User: Which surface does this nanobody cover on its target, a bacterial GIY-YIG domain-containing protein?

Target: MDLKKGVYLLITELRESMYIEVGKLGVFFFPGGYYVYTGSAMNGISQRVGRHVSQRKRLRWHIDYFLRYGVVKGIIVLSSEDKIECRVNQMVKTLFKGRVIVPGFGSSDCKEKCGSHLLLIEKDGFNQGLLEKLLNQARKKSLLSFS

Starting nanobody: EVQLVESGGGLVQAGDSLRLSCTASGRTSDYPSKAWFRQAPGKEREFVSVIIGSGIRTDYADSVRGRFSISADSAKNTVYLQMNSLKPEDTAVYYCAVSRIIRLDGPPGPGDIDHWGQGTQVTVSS

Predicted structure:
Amino acid sequence: MDLKKGVYLLITELRESMYIEVGKLGVFFFPGGYYVYTGSAMNGISQRVGRHVSQRKRLRWHIDYFLRYGVVKGIIVLSSEDKIECRVNQMVKTLFKGRVIVPGFGSSDCKEKCGSHLLLIEKDGFNQGLLEKLLNQARKKSLLSFS
Amino acid sequence: EVQLVESGGGLVQAGDSLRLSCTASGRTSDYPSKAWFRQAPGKEREFVSVIIGSGIRTDYADSVRGRFSISADSAKNTVYLQMNSLKPEDTAVYYCAVSRIIRLDGPPGPGDIDHWGQGTQVTVSS
């Protein structure tokens, strides 16, 4: 169906603060709130995104451990032949003043040394205002504008 | 649990207008994309229009662009499809749909849809 490469943003909600074990990275305290995970897929965005929202999956990536408790509220998908995941993550961090909870989360392939591809953002839930802000930045290609 | 109920379908003549409505019940905050698809006899279900959020982005299939308009009323949890200058080729069952996926690289496909309505028939006679 969709075999396009690209980047996606998982908008998630952790409804209460808790400790979560993230694979071999260890156990971390996650404040309740909204998190944005930036990921990419080489063999098809639709298939990768579908897996993330599935209730029946093995724990394979760092994001899998978080999603045992976090709820996906929306997914923004951008097709790209370029490997722009790290740059998109840095833009999200700057734009939404993203806070790192787990150093090294989802960033093993990151050339830009992002620190983490899972970012805590405003606690004020996923809503139309947050969605509008993300969409406006994506439409202006601010998330994809790299020099 | 989300349920989608379409209304407003019917039989009209070419050139007429028709307005479809889709009212959602249950929790819809997880589904930022709301769309209309249609299926003509013997054909695959095809994209017609999508609205993101309360209208910050809309998109249309080329075959309906300029004739159809999608809108939403958040307070009523309802999405509308205004269909003007109807043609016999617009004859189909029209489906309301919602998705948690927002594509920036094109319209949603059927595989992106989380919930479908049961559909409403639109028939355009010449």

Model: It covers a target strand running from Val72 to Ser79, which pairs with the binder's CDR3, and a helix bearing Leu131 and Leu135. Numbering is sequential along each chain, not by antibody convention. All structures and binding effects here are computed, not measured.

User: Binder Ile102 touches target Ile76 and Leu131 and forms backbone hydrogen bonds with Ile75 and Val77. Does phenylalanine in its place improve or spoil binding?

Model: It is predicted to spoil it, leaving no reliable pose. The ring may fit poorly between strand and helix. The start remains the running best, which each design builds on until one beats it.

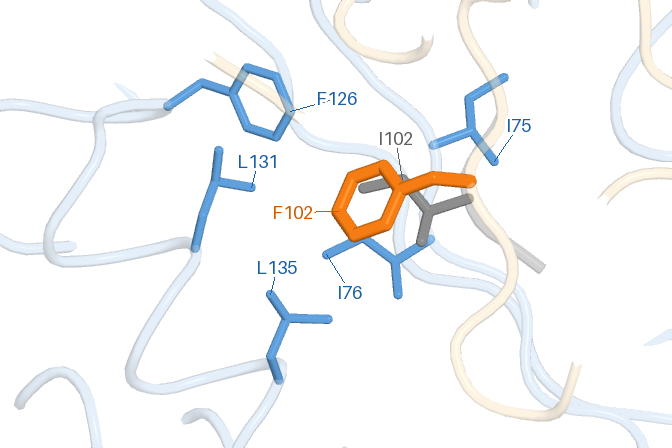
Phenylalanine in place of Ile102 near target Ile76 and Leu131, with the old side chain gray, the new orange and target residues blue. Throughout, dashed lines are the polar contacts of just the one model drawn; the text counts only contacts that most of the models share.

User: Binder Ile101 touches target Val49 and Ile75, while Leu104 touches Ile76, Leu78 and Ala138. Do serine in place of Ile101 and tryptophan in place of Leu104 strengthen, weaken or preserve binding?

Model: They weaken it, by this estimate, and the pose becomes uncertain. Lost nonpolar contact, added bulk or both could be responsible.

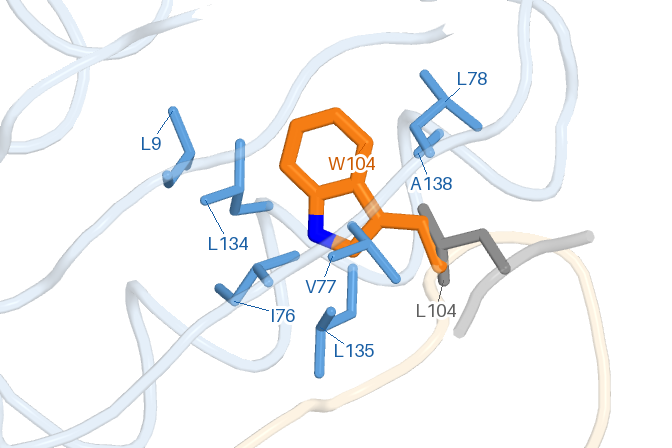
Tryptophan in place of Leu104, near target Ile76, Leu78 and Ala138.

User: Is leucine in place of binder Ile56, which lies against target Leu131, Glu132 and Leu135, likely to hurt?

Model: No, the predicted interaction stays about the same. Leucine trades Leu135 for Gln128, apparently an even exchange.

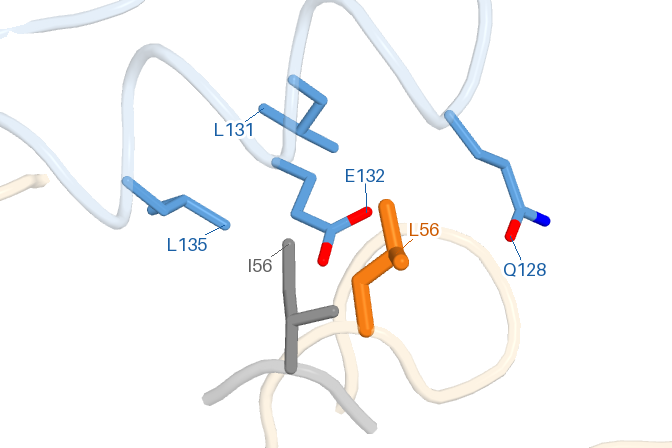
Leucine in place of Ile56, near target Gln128, Leu131 and Leu135.

User: Does arginine in place of binder Ile101, beside target Val49 and Ile75, make the association less stable?

Model: Yes, the modelled association is less stable, with no dependable pose. A charged side chain probably suits this nonpolar patch poorly.

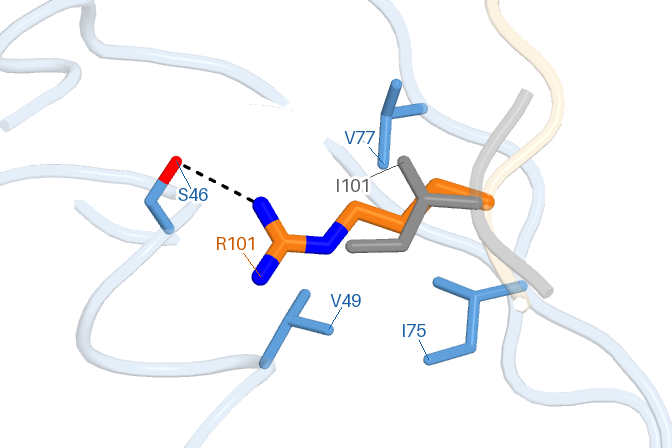
Arginine in place of Ile101, near target Val49 and Ile75.

User: Rate alanine in place of binder Leu104, which contacts target Ile76, Leu78 and Ala138.

Model: Beneficial, by prediction, and this becomes the running best. Alanine keeps the backbone hydrogen bond to target Val77, and a backbone bond to Arg139 appears. A smaller side chain may let the loop settle more comfortably.

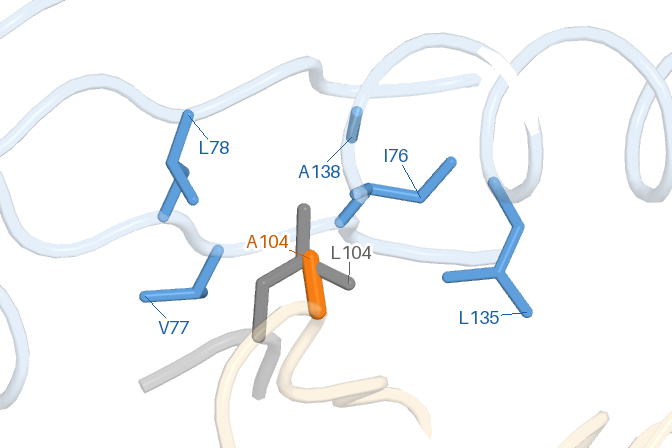
Alanine in place of Leu104, near target Val77, Leu78 and Ala138.

User: Binder Pro108 and Gly109 make no lasting target contact. Do leucine in place of Pro108 and arginine in place of Gly109 improve or spoil binding?

Model: Neither, the prediction suggests. Leu108 stays clear of the target. Arg109 forms a salt bridge with target Asp2, perhaps offset by repulsion from Lys4.

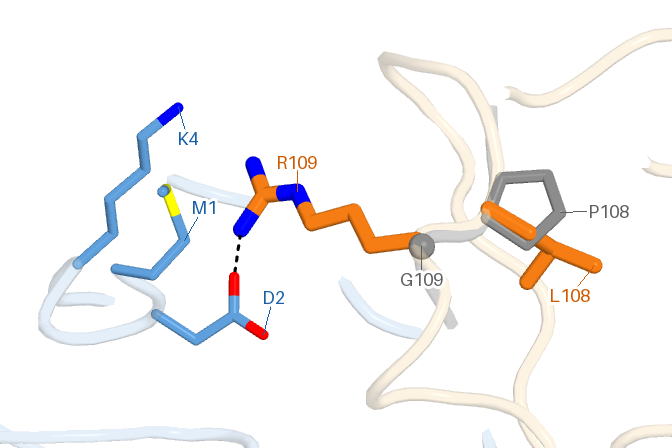
Leucine in place of Pro108 and arginine in place of Gly109, with target Asp2 and Lys4.

User: Binder Arg27 sits near target Arg15, and Arg103 hydrogen-bonds to Ser46. What is your estimate for lysine in place of Arg27 with valine in place of Arg103?

Model: Predicted binding is preserved. Lysine keeps the same charge near Arg15, and valine's contact with target Val77 may replace the lost bond.

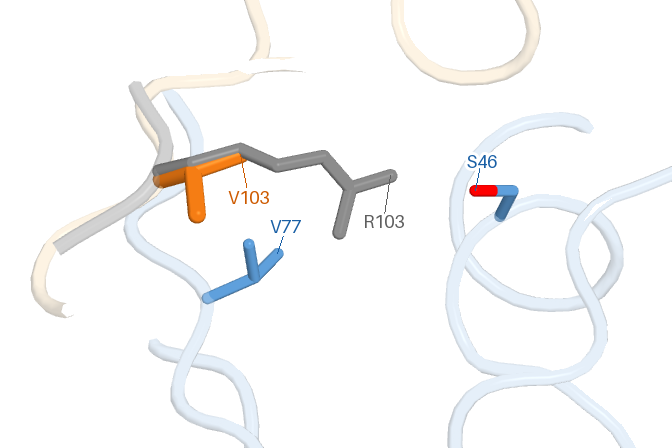
Valine in place of Arg103, near target Ser46 and Val77.

User: Binder Ser29 grazes target Lys73, Arg57 contacts Leu135, Asn136 and Arg139, and Ile101 now touches Val49 and Val77. Are glycine in place of Ser29, tyrosine in place of Arg57 and asparagine in place of Ile101 likely to hurt?

Model: Yes, predicted binding falls sharply, and no trustworthy pose emerges. Asn101 is the likeliest cause, given the other polar replacements there, but it is not isolated.

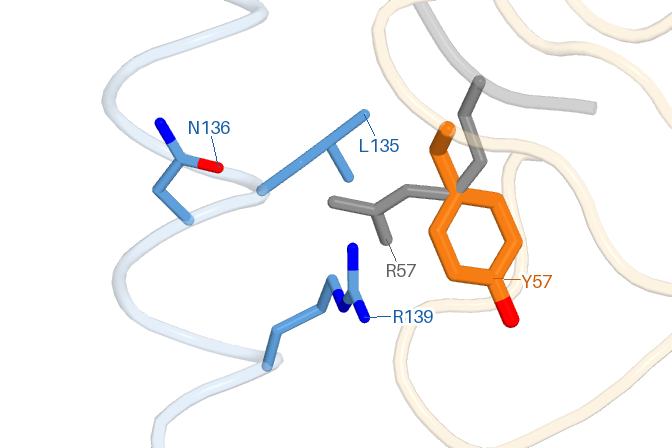
Tyrosine in place of Arg57, near target Leu135, Asn136 and Arg139.

User: Binder Asp105 touches target Leu78 and bonds to Ser79's backbone. Does leucine in its place, with tryptophan in place of the helix-contacting Arg57, destabilize the association?

Model: No, computed stability is about the same. Trp57 rests against target Arg139 and Leu105 against Leu144, so new packing may compensate for lost hydrogen bonds.

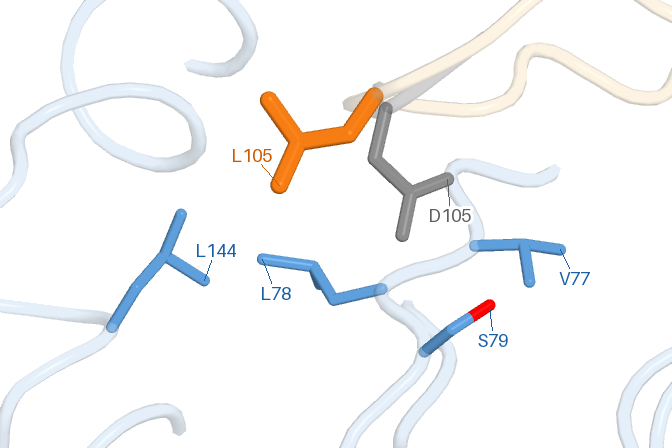
Leucine in place of Asp105, near target Ser79 and Leu144.

User: Rate asparagine in place of binder Arg57, on the target helix, with tyrosine in place of Ile102, which now touches Ile76, Leu131 and Leu135.

Model: Very harmful, by prediction. Asn57 retains only Leu135. Tyr102 keeps its backbone bonds and reaches Arg139, but leaves Ile76 and Leu131. As with phenylalanine, a ring may not fit, though Asn57 could share the blame.

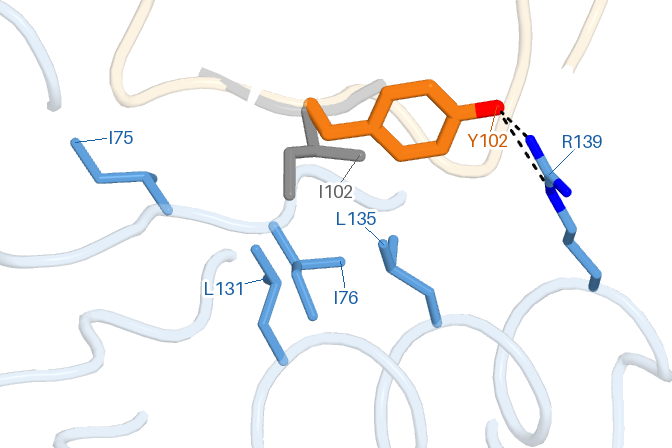
Tyrosine in place of Ile102, near target Ile76, Leu131 and Arg139.

User: Does tryptophan in place of binder Arg103, which bonds to target Ser46, improve or spoil binding?

Model: It is expected to spoil it. Tryptophan reaches target Lys4, Ile45 and Val77, but binder Pro32 loses its contact with Gly74, and Arg57 its packing against Arg139. The bulk may shift the binder.

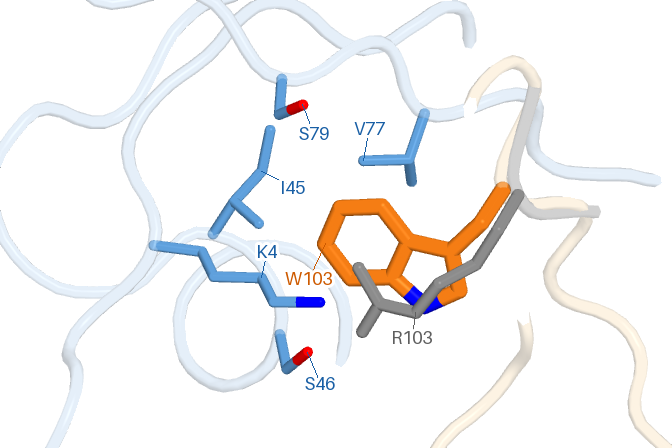
Tryptophan in place of Arg103, near target Lys4, Ile45 and Val77.

User: Binder Arg100 touches target Val53 and pairs with Ile75's backbone, while Gly109 has no steady partner. Do leucine in place of Arg100 and arginine in place of Gly109 strengthen, weaken or preserve binding?

Model: They strengthen it, by this estimate, and both join the running best. Leu100 keeps the backbone bond, and Arg109 pairs with target Asp2. Removing a positive charge near target Lys73 may help, though neither substitution is tested alone.

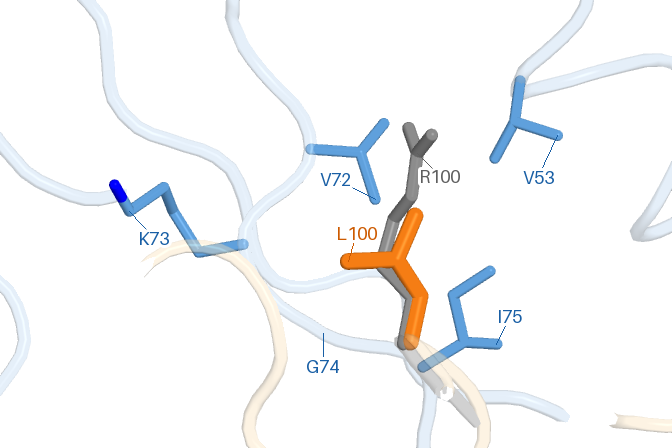
Leucine in place of Arg100, near target Lys73 and Ile75.

User: Binder Ile52 brushes target Leu131 and Leu135, Asp105 contacts Leu78 and Ser79, and Asp112 has no steady partner. Are leucine in place of Ile52, proline in place of Asp105 and glycine in place of Asp112 likely to hurt?

Model: Yes, the predicted loss is large, with no reliable pose. Proline may distort the backbone next to the paired strand, but the effects cannot be separated.

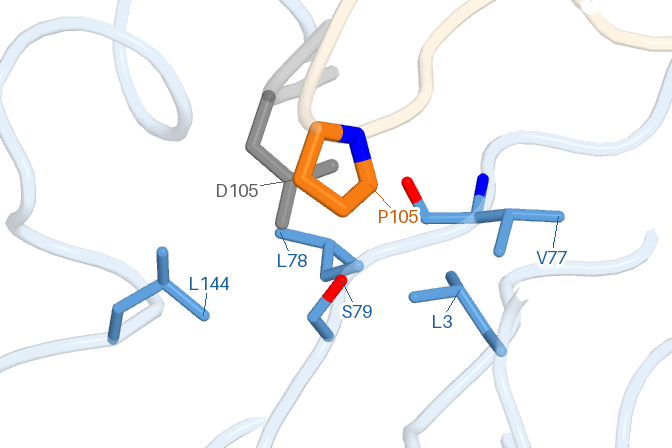
Proline in place of Asp105, overlaid on the earlier design's pose near target Leu78 and Ser79.

User: Binder Thr28 and Tyr31 lack steady contacts, and Arg103 now touches target Leu3. Do serine in place of Thr28, phenylalanine in place of Tyr31 and glutamate in place of Arg103 destabilize the association?

Model: No, the modelled association becomes more stable, and all three join the running best. Glu103 forms a salt bridge with target Arg48, and binder Asp105 gains one with Lys141. Ser28 and Phe31 still lack contacts, so the charge reversal is the likeliest contributor, though not isolated.

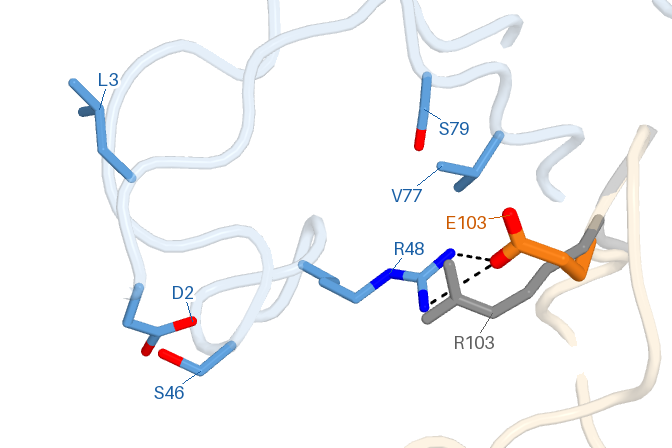
Glutamate in place of Arg103, near target Ser46 and Arg48.

User: Rate valine in place of binder Ile52, against target Leu135, with aspartate in place of Ala104, against Val77 and Leu78.

Model: Very harmful, by prediction. Both keep their contacts and Asp104 bonds to Ser79's backbone, but binder Asp105 loses its bridge to Lys141. Placing a charge in nonpolar surroundings may be costly, though Val52 could contribute.

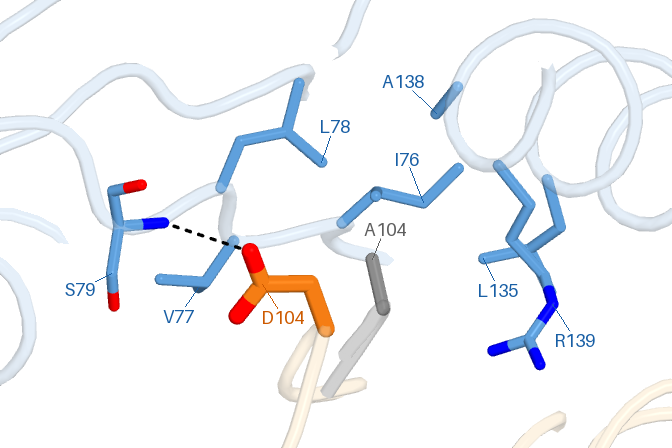
Aspartate in place of Ala104, near target Val77, Leu78 and Ser79.

User: Which design is best overall?

Model: The one carrying Ser28, Phe31, Leu100, Glu103, Ala104 and Arg109. It has a confidently modelled interface and is predicted to bind far better than the start.

Final nanobody: EVQLVESGGGLVQAGDSLRLSCTASGRSSDFPSKAWFRQAPGKEREFVSVIIGSGIRTDYADSVRGRFSISADSAKNTVYLQMNSLKPEDTAVYYCAVSLIIEADGPPRPGDIDHWGQGTQVTVSS

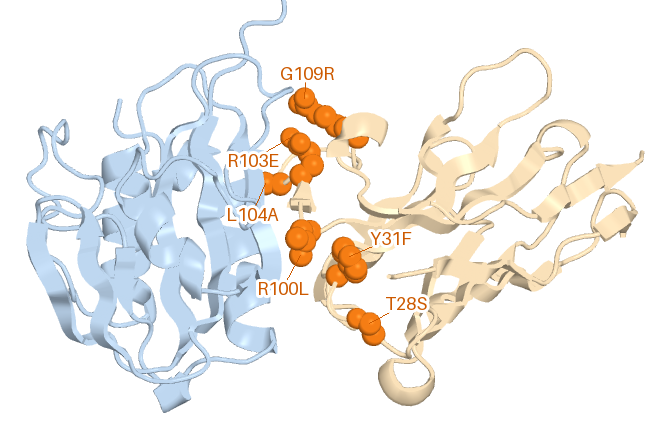
The final complex, with the target pale blue, the binder pale orange and side chains that differ from the start as orange spheres.

User: What does this target want from a binder?

Model: The predictions favor backbone pairing of binder positions 100, 102 and 104 with target Ile75 and Val77. Isoleucine suits 101 and 102, and alanine suits 104. Binder Ile52 and Ile56 cover the helix, with leucine tolerated at 56.

Around that core, the best design places Leu100 against target Lys73, Glu103 and Asp112 against Arg48, and Asp105 against Lys141. Binder Arg109 ends up beside the like-charged Arg48, so its value is uncertain.

The predictions argue against polar or charged residues at 101, aromatic rings at 102 and tryptophan at 103. Tryptophan or aspartate at 104 and proline at 105 are also suspect, though seen only alongside other substitutions.